Tuning a minibinder against a quinoa lectin domain

The target is a jacalin-type lectin domain-containing protein from Chenopodium quinoa: MQAIEKHGSFGSNSPPNWNVILEERARIKEIIIHYGFIVDSIGFLLEDSNGRTTAKLFGGRGGACSKITLKPDEYITRISGRCGIYAHSYDHVIASLRIHTNLCEGGYGPYGLEKDVRHSCSFSTPDSGGDDGTIVKIYGRHDVNYLQSIGVCFNKVM

The starting design is a 73-residue helical minibinder: MTAFEREMRRLARQHNSYIRAIRAAKRRGESEENKAIIKRNEKKLDEAFEKIVKLAASKGLEVDSSFYQGFLQ

A model of the two together, with the target as the first chain:
Amino acid sequence: MQAIEKHGSFGSNSPPNWNVILEERARIKEIIIHYGFIVDSIGFLLEDSNGRTTAKLFGGRGGACSKITLKPDEYITRISGRCGIYAHSYDHVIASLRIHTNLCEGGYGPYGLEKDVRHSCSFSTPDSGGDDGTIVKIYGRHDVNYLQSIGVCFNKVM
Amino acid sequence: MTAFEREMRRLARQHNSYIRAIRAAKRRGESEENKAIIKRNEKKLDEAFEKIVKLAASKGLEVDSSFYQGFLQ
């Protein structure tokens, strides 16, 4: 029996306005992250079953830019990081983010320095690797400048 | 709902209300009145968060993503 478990969203409690669907027929080739004091954006280069690619970016282009190129057998298993209240906007933001995969269990990152952030707290999703199931959706909220929330949906084998 | 859950929800609502008040005052501009509103609510926000952390700690919990998912969503 399978069930969808939702983890998050973390950060802003405003409704999500973006998502990425990761069905059997689609994979992430690249993850693009812009960051400075906090995470400005997360983006994905998605490849469908026909090899066609689509790029999506959620948030702003400020700060430094890092790309994570995933190997063909590499997939996201968990996200972790910190969220809090950005002192310049008083919105909830993702202050620091790590992306964990089956081939990088300690995680890529962190991205975001967690500077000028009040009342920060940790988040970490359960590890989806192995027989327990897979992440099938990544979602969150962004505005023109910042990544404001992120979460994952996990298709759990019960 | 337990007394712990009830009190945590109360504190979370207060915390979120102080954020909304600060943001609204910032949008209105740089008047002395708005500055005073911001300062007052920042103090209340810090006090509310300290209470949340202490209450969570009384049950051996950290204020993390699971807490926010359970109490601030």
């Amino acid at each position: 029996m399978q069930a969808i478990e939702k983890h998050g969203s973390f950060g802003s409690n405003s409704p999500p306005n973006w998502n990425v669907i990761l069905e059997e027929r689609a994979r992430i080739k690249e993850i693009i992250i812009h960051y400075g004091f906090i995470v400005d954006s997360i983006g994905f280069l998605l490849e469908d079953s026909n090899g066609r690619t689509t790029a999506k970016l959620f948030g702003g282009r400020g700060g430094a830019c890092s790309k994570i190129t995933l190997k063909p057998d590499e997939y996201i298993t968990r996200i972790s990081g910190r969220c809090g209240i950005y002192a310049h906007s008083y919105d909830h933001v993702i202050a620091s983010l790590r992306i964990h995969t089956n081939l990088c269990e300690g995680g890529y990152g962190p991205y975001g320095l967690e500077k000028d952030v009040r009342h920060s707290c940790s988040f970490s999703t359960p590890d989806s690797g192995g027989d327990d199931g897979t992440i099938v959706k990544i979602y969150g909220r962004h505005d023109v400048n910042y990544l404001q929330s992120i979460g994952v949906c996990f298709n759990k084998v019960m | 709902m337990t007394a712990f859950e009830r009190e945590m929800r109360r504190l979370a609502r207060q915390h979120n209300s102080y954020i909304r008040a600060i943001r609204a005052a910032k949008r209105r501009g740089e008047s002395e009145e708005n500055k005073a509103i911001i300062k007052r609510n920042e103090k209340k926000l810090d006090e509310a968060f300290e209470k949340i952390v202490k209450l969570a700690a009384s049950k051996g919990l950290e204020v993390d993503s699971s807490f926010y998912q359970g109490f601030l969503q």

The site spans target strands and loops. The binder's first helix meets target Ile85, Tyr90 and Asp91, its second meets Tyr90, Arg118 and His119, and its third lies against Phe10, Cys121 and Ser122. Every structure and binding effect here is computed, not measured.

1. What does Phe49→Leu do in the binder's second helix, where the phenylalanine rests against target His119? The variant ranks worse than the starting design and is dropped. The model cannot place it reliably, but a plausible reason is that leucine offers the histidine ring less surface than an aromatic side chain does.

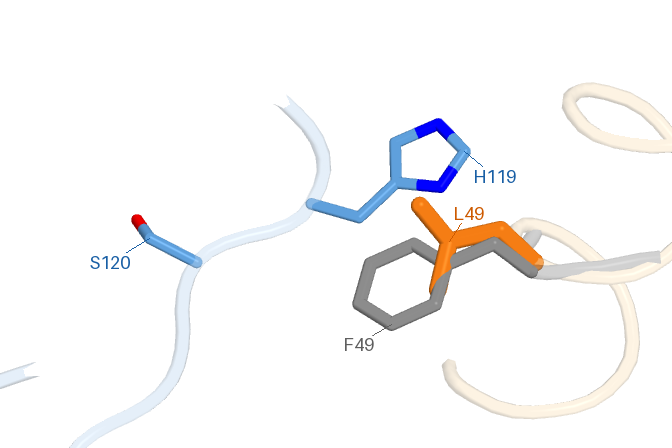
Phe49→Leu is overlaid on the earlier pose, with the old side chain gray, the new one orange, and target His119 and Ser120 blue. The close-ups each come from a single predicted structure, whose polar contacts are dashed; the text follows the consensus of the predictions, so the two can differ.

2. How does Ile22→Asp/Phe49→Leu fare, changing a first-helix contact with target Tyr90 along with the His119 contact? It is predicted to bind worse, so the starting design stays. No dependable pose emerges, and since Leu49 already hurts alone, the aspartate's own effect is unclear.

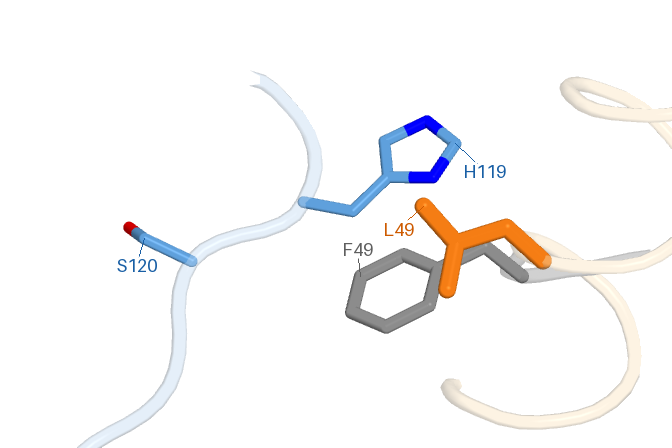
Phe49→Leu is superimposed on the earlier pose beside target His119 and Ser120.

3. What about Lys26→Met, at a first-helix position that leans on target Tyr90? The predicted effect is positive, making this the best design so far. Met26 keeps that contact and also reaches target Ser89, perhaps because an uncharged, flexible chain settles more easily beside the ring.

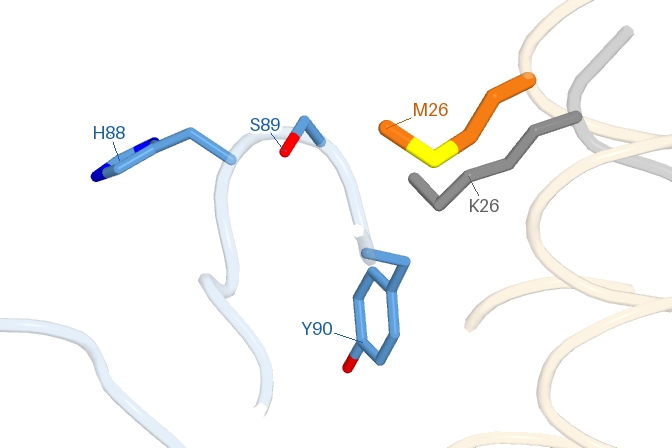
Lys26→Met is shown with target His88, Ser89 and Tyr90.

4. What follows from Phe49→Thr/Gln73→Leu? In the Met26 design, Phe49 touches target His119, while the terminal Gln73 hydrogen-bonds to the backbone of target Gly11 and Asn13 and lies against Ser12, Asn13 and His92. The modelled interaction gets much weaker, and neither replacement is kept. Losing the ring or the polar amide could matter, but there is no trustworthy pose to consult.

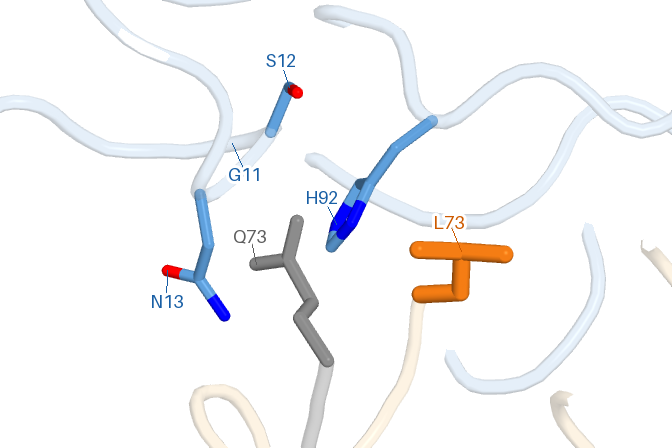
Gln73→Leu appears among target Gly11, Ser12, Asn13 and His92.

5. How does the second helix take Glu42→Met/Phe49→Met? Glu42 presses against target Tyr90 and hydrogen-bonds to it, and Phe49 meets target His119. This variant ranks far worse and is discarded. Its placement is uncertain, though methionine probably substitutes poorly for a carboxylate, an aromatic ring, or both.

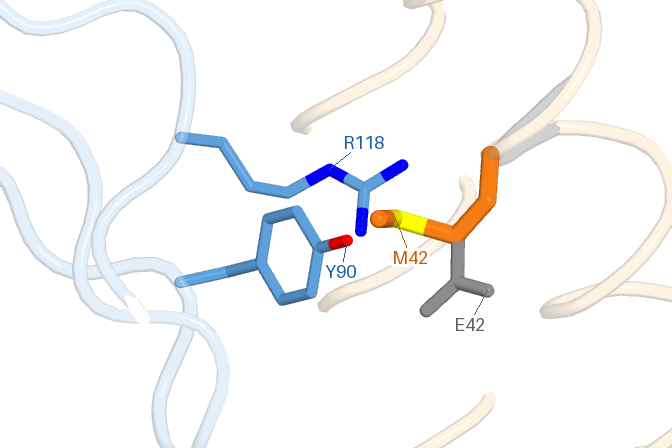
Glu42→Met is overlaid on the earlier pose near target Tyr90 and Arg118.

6. What happens with Ser65→Asn in the third helix? The serine touches target Phe10 and Phe123 and shares a backbone hydrogen bond with Ser122. The ranking is about the same, so serine stays. Asn65 keeps the Phe10 contact and backbone pairing, trades target Phe123 for Cys83, and hydrogen-bonds to the backbone of Gly11. These gains and losses may cancel.

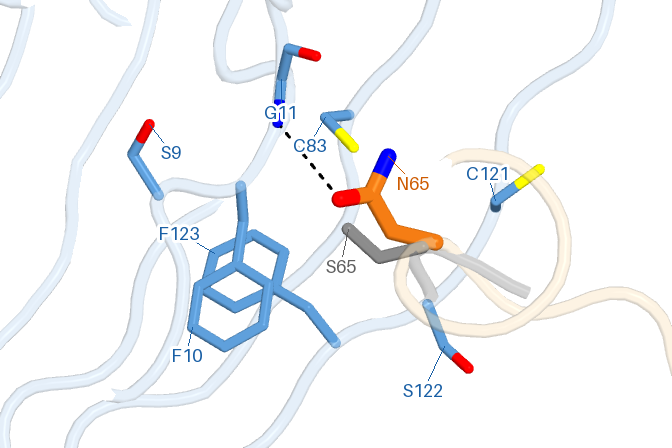
Ser65→Asn is shown with nearby target residues, including Phe10, Gly11, Cys83, Ser122 and Phe123.

7. Where does Arg23→Lys/Phe49→Trp lead? Arg23, in the first helix, lies along target Tyr90 and hydrogen-bonds to its backbone, while Phe49 contacts target His119. The variant is predicted to bind far better and becomes the best design so far. Lys23 stays against Tyr90 and forms a salt bridge with target Asp91, and Trp49 spans target His119 and Cys121. Elsewhere, binder Tyr68 leaves Cys121, and binder Gln73 loses target Gly11 and Ser12. The broader ring and the charge pairing may both help, but their shares cannot be separated.

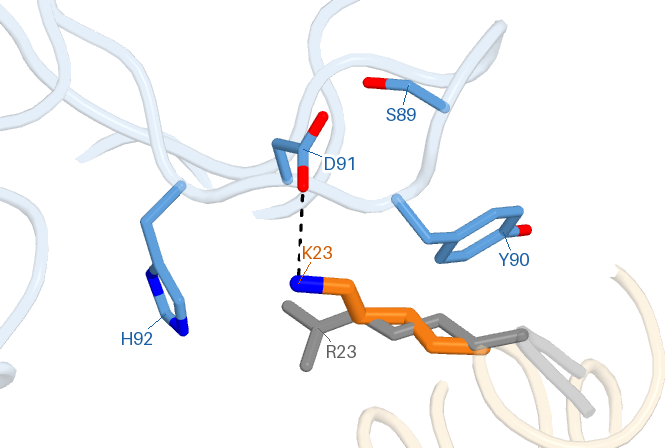
Arg23→Lys sits beside target Ser89, Tyr90, Asp91 and His92.

8. What comes of Leu72→His, where the third helix only grazes target Asn13? The predicted effect is roughly neutral, and leucine is retained. His72 hydrogen-bonds to Asn13, which may do little more than replace bonds to water.

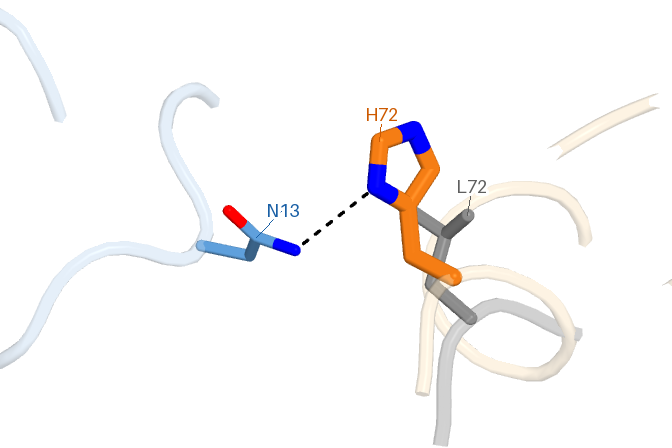
Leu72→His is drawn with target Asn13.

9. How does Lys23→Trp/Leu45→Tyr compare? Lys23 touches target Tyr90 and pairs with Asp91, while Leu45, in the second helix, contacts target Tyr90 and His119. By the model, this variant is much less likely to bind, and it is set aside. It has no reliable pose. Tryptophan cannot make the salt bridge, and either new ring might crowd Tyr90.

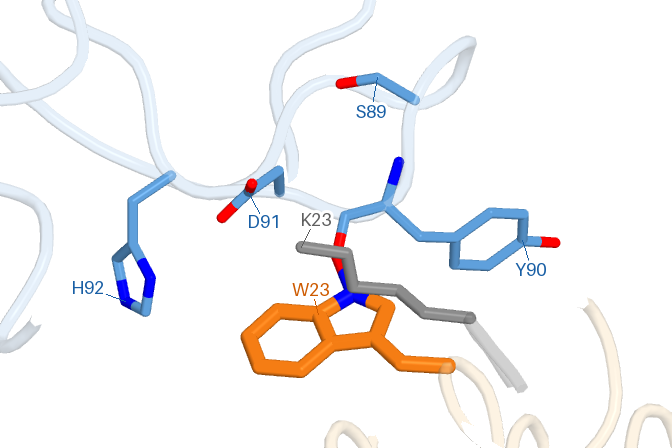
Lys23→Trp is shown near target Ser89, Tyr90, Asp91 and His92.

10. What is the effect of Ile22→Gln/Glu42→Ile? Both original residues lie against target Tyr90, and Glu42 also hydrogen-bonds to it. The variant ranks far worse and is not carried forward. The model settles on no clear arrangement, but Tyr90 may need its nonpolar and polar neighbours in their original places.

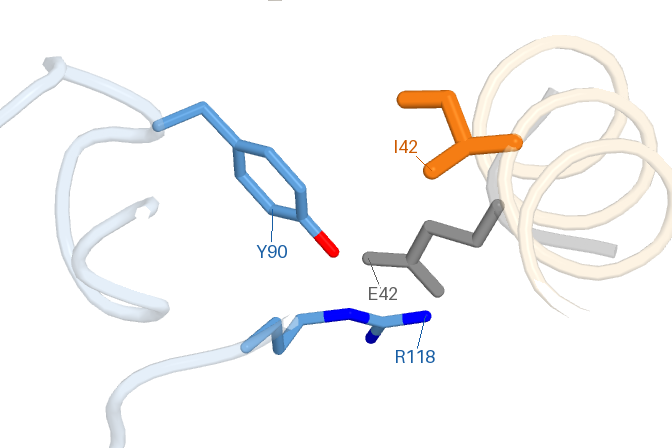
Glu42→Ile is superimposed on the earlier pose with target Tyr90 and Arg118.

11. What does Trp49→Ser do, given that the tryptophan covers target His119 and Cys121? The modelled interaction gets weaker, so Trp49 stays. Ser49 hydrogen-bonds to His119, but binder Leu45 and Asp46 lose their hold on that histidine. Other contacts shift too, with binder Tyr68 returning to Cys121. Together with the earlier variants, this suggests that position 49 benefits from a broad aromatic face.

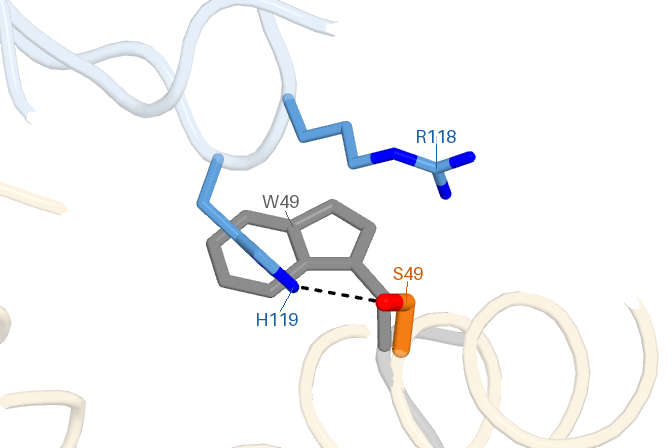
Trp49→Ser appears with target Arg118 and His119, with the old binder overlaid on the new pose.

12. What about Arg10→Ser/Ser66→Pro? Arg10, in the first helix, has no lasting target contact, and Ser66, in the third, just brushes target Phe10. The pair ranks better and becomes the best design so far. Pro66 now rests against Phe10, while Ser10 still has no steady partner. Proline's nonpolar ring is the likelier contributor, though neither replacement is tested alone.

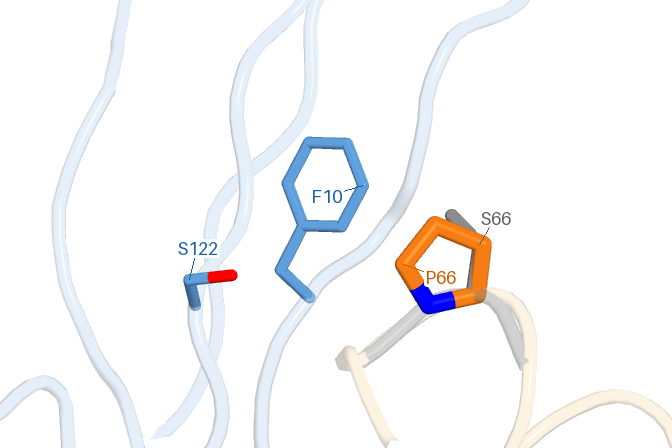
Ser66→Pro is drawn beside target Phe10 and Ser122.

13. How does Pro66→Ile fare at that same contact with target Phe10? The predicted effect is negative, and proline remains. Ile66 still touches Phe10, and binder Gln69 gains a hydrogen bond to the backbone of target Ser9, so the contacts do not explain the drop. Proline's compact shape or rigid backbone may be what counts.

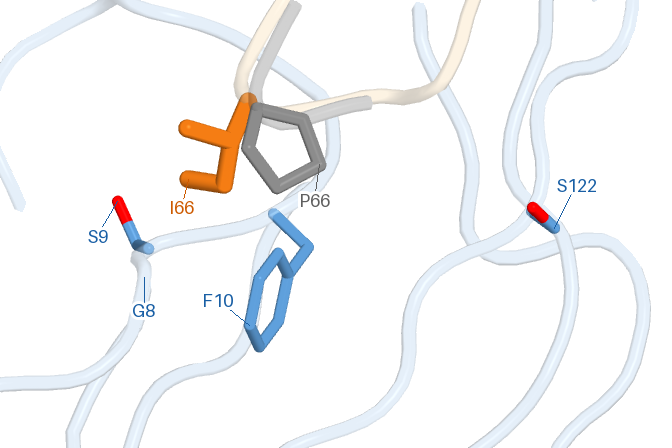
Pro66→Ile is shown with target Gly8, Ser9, Phe10 and Ser122.

14. What happens with Val63→Ala/Gln69→Leu? Val63, in a binder loop, skims target Cys121, and Gln69, in the third helix, hydrogen-bonds to the backbone of target Gly11. The variant is predicted to bind far worse and is dropped. Ala63 still skims Cys121, and Leu69 gives up the hydrogen bond to lie against that cysteine. Binder Gln73 gains hydrogen bonds, but binder His15, Met26 and Ser65 lose packing against target His119, Tyr90 and Phe10, respectively, suggesting a shift across the interface.

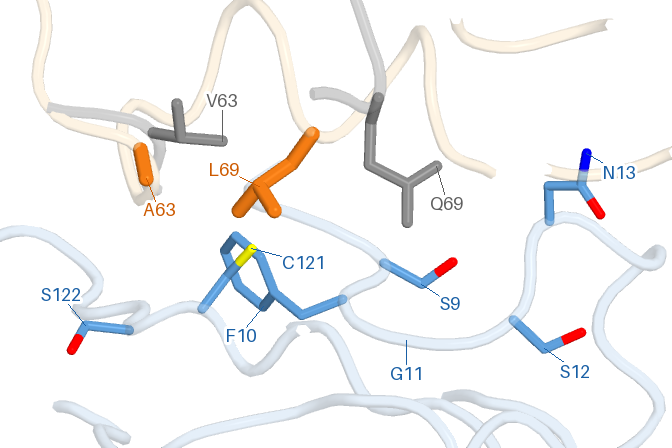
Val63→Ala/Gln69→Leu appears with target residues including Phe10, Gly11, Asn13 and Cys121.

15. And Glu30→Lys/Val63→Ala, both in binder loops? Glu30 has no persistent target contact, and Val63 only grazes target Cys121. The modelled interaction gets much weaker, so neither is kept. Little changes at these positions, but binder Met26, Trp49 and Ser65 lose target Tyr90, Cys121 and Phe10, respectively. New contacts include a salt bridge from binder Asp64 to target Arg82. Ala63 is shared with the previous variant, hinting that valine supports the binder's own shape.

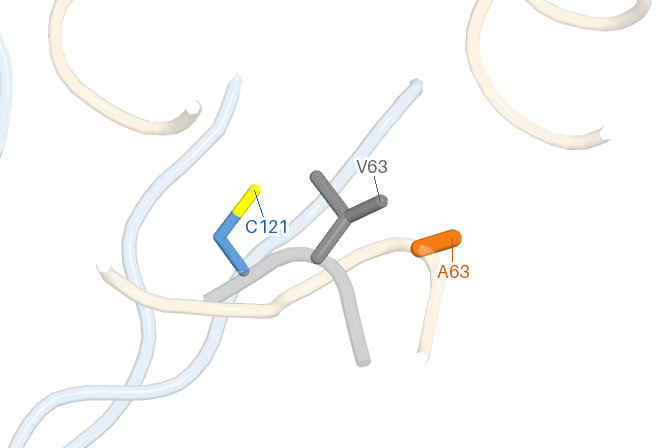
Val63→Ala is drawn next to target Cys121.

16. What does Arg13→Leu/Gln69→Leu bring? Arg13, in the first helix, has no regular target partner, while Gln69 bonds to the backbone of target Gly11. The variant ranks about the same, and the best design so far stands. Leu13 also lacks a steady contact, and Leu69 touches target Asn13. Leu69 thus seems tolerable, which points further toward Ala63 as the problem in the previous two variants.

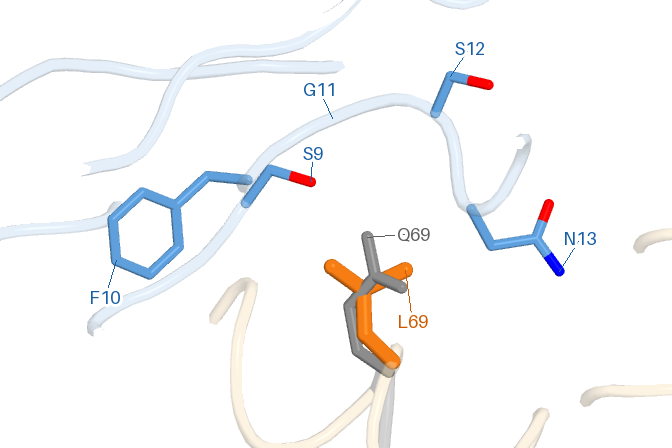
Gln69→Leu is shown along target Ser9, Phe10, Gly11, Ser12 and Asn13.

The best design overall is variant 12, which carries Arg10→Ser/Arg23→Lys/Lys26→Met/Phe49→Trp/Ser66→Pro, has a confidently predicted interface, and ranks far better than the start: MTAFEREMRSLARQHNSYIRAIKAAMRRGESEENKAIIKRNEKKLDEAWEKIVKLAASKGLEVDSPFYQGFLQ

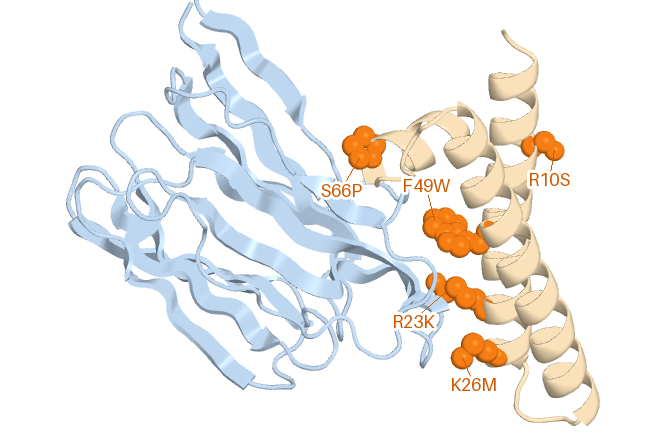
The final complex has the target in pale blue and the binder in pale orange, with side chains that differ from the start as orange spheres.

The predictions favor a binder that surrounds target Tyr90 and His119. Around Tyr90, that means nonpolar Ile22, Met26 and Leu45, a hydrogen bond from Glu42, and Lys23 reaching to target Asp91, with binder Ile19 against target Ile85 nearby. At His119, they favor a broad aromatic side chain at binder position 49, accompanied by hydrogen bonds from binder His15 and Asp46, which also pairs with target Arg118. In the third helix, Pro66 meets target Phe10, and the backbone at position 65 pairs with target Ser122.

They disfavor nonaromatic residues at position 49 and isoleucine at 66. Judging from paired replacements, it also seems best to avoid bulky rings at 23 and 45, swapped polarity at 22 and 42, and shrinking Val63. New side-chain hydrogen bonds at 65 or 72 bring no clear predicted gain.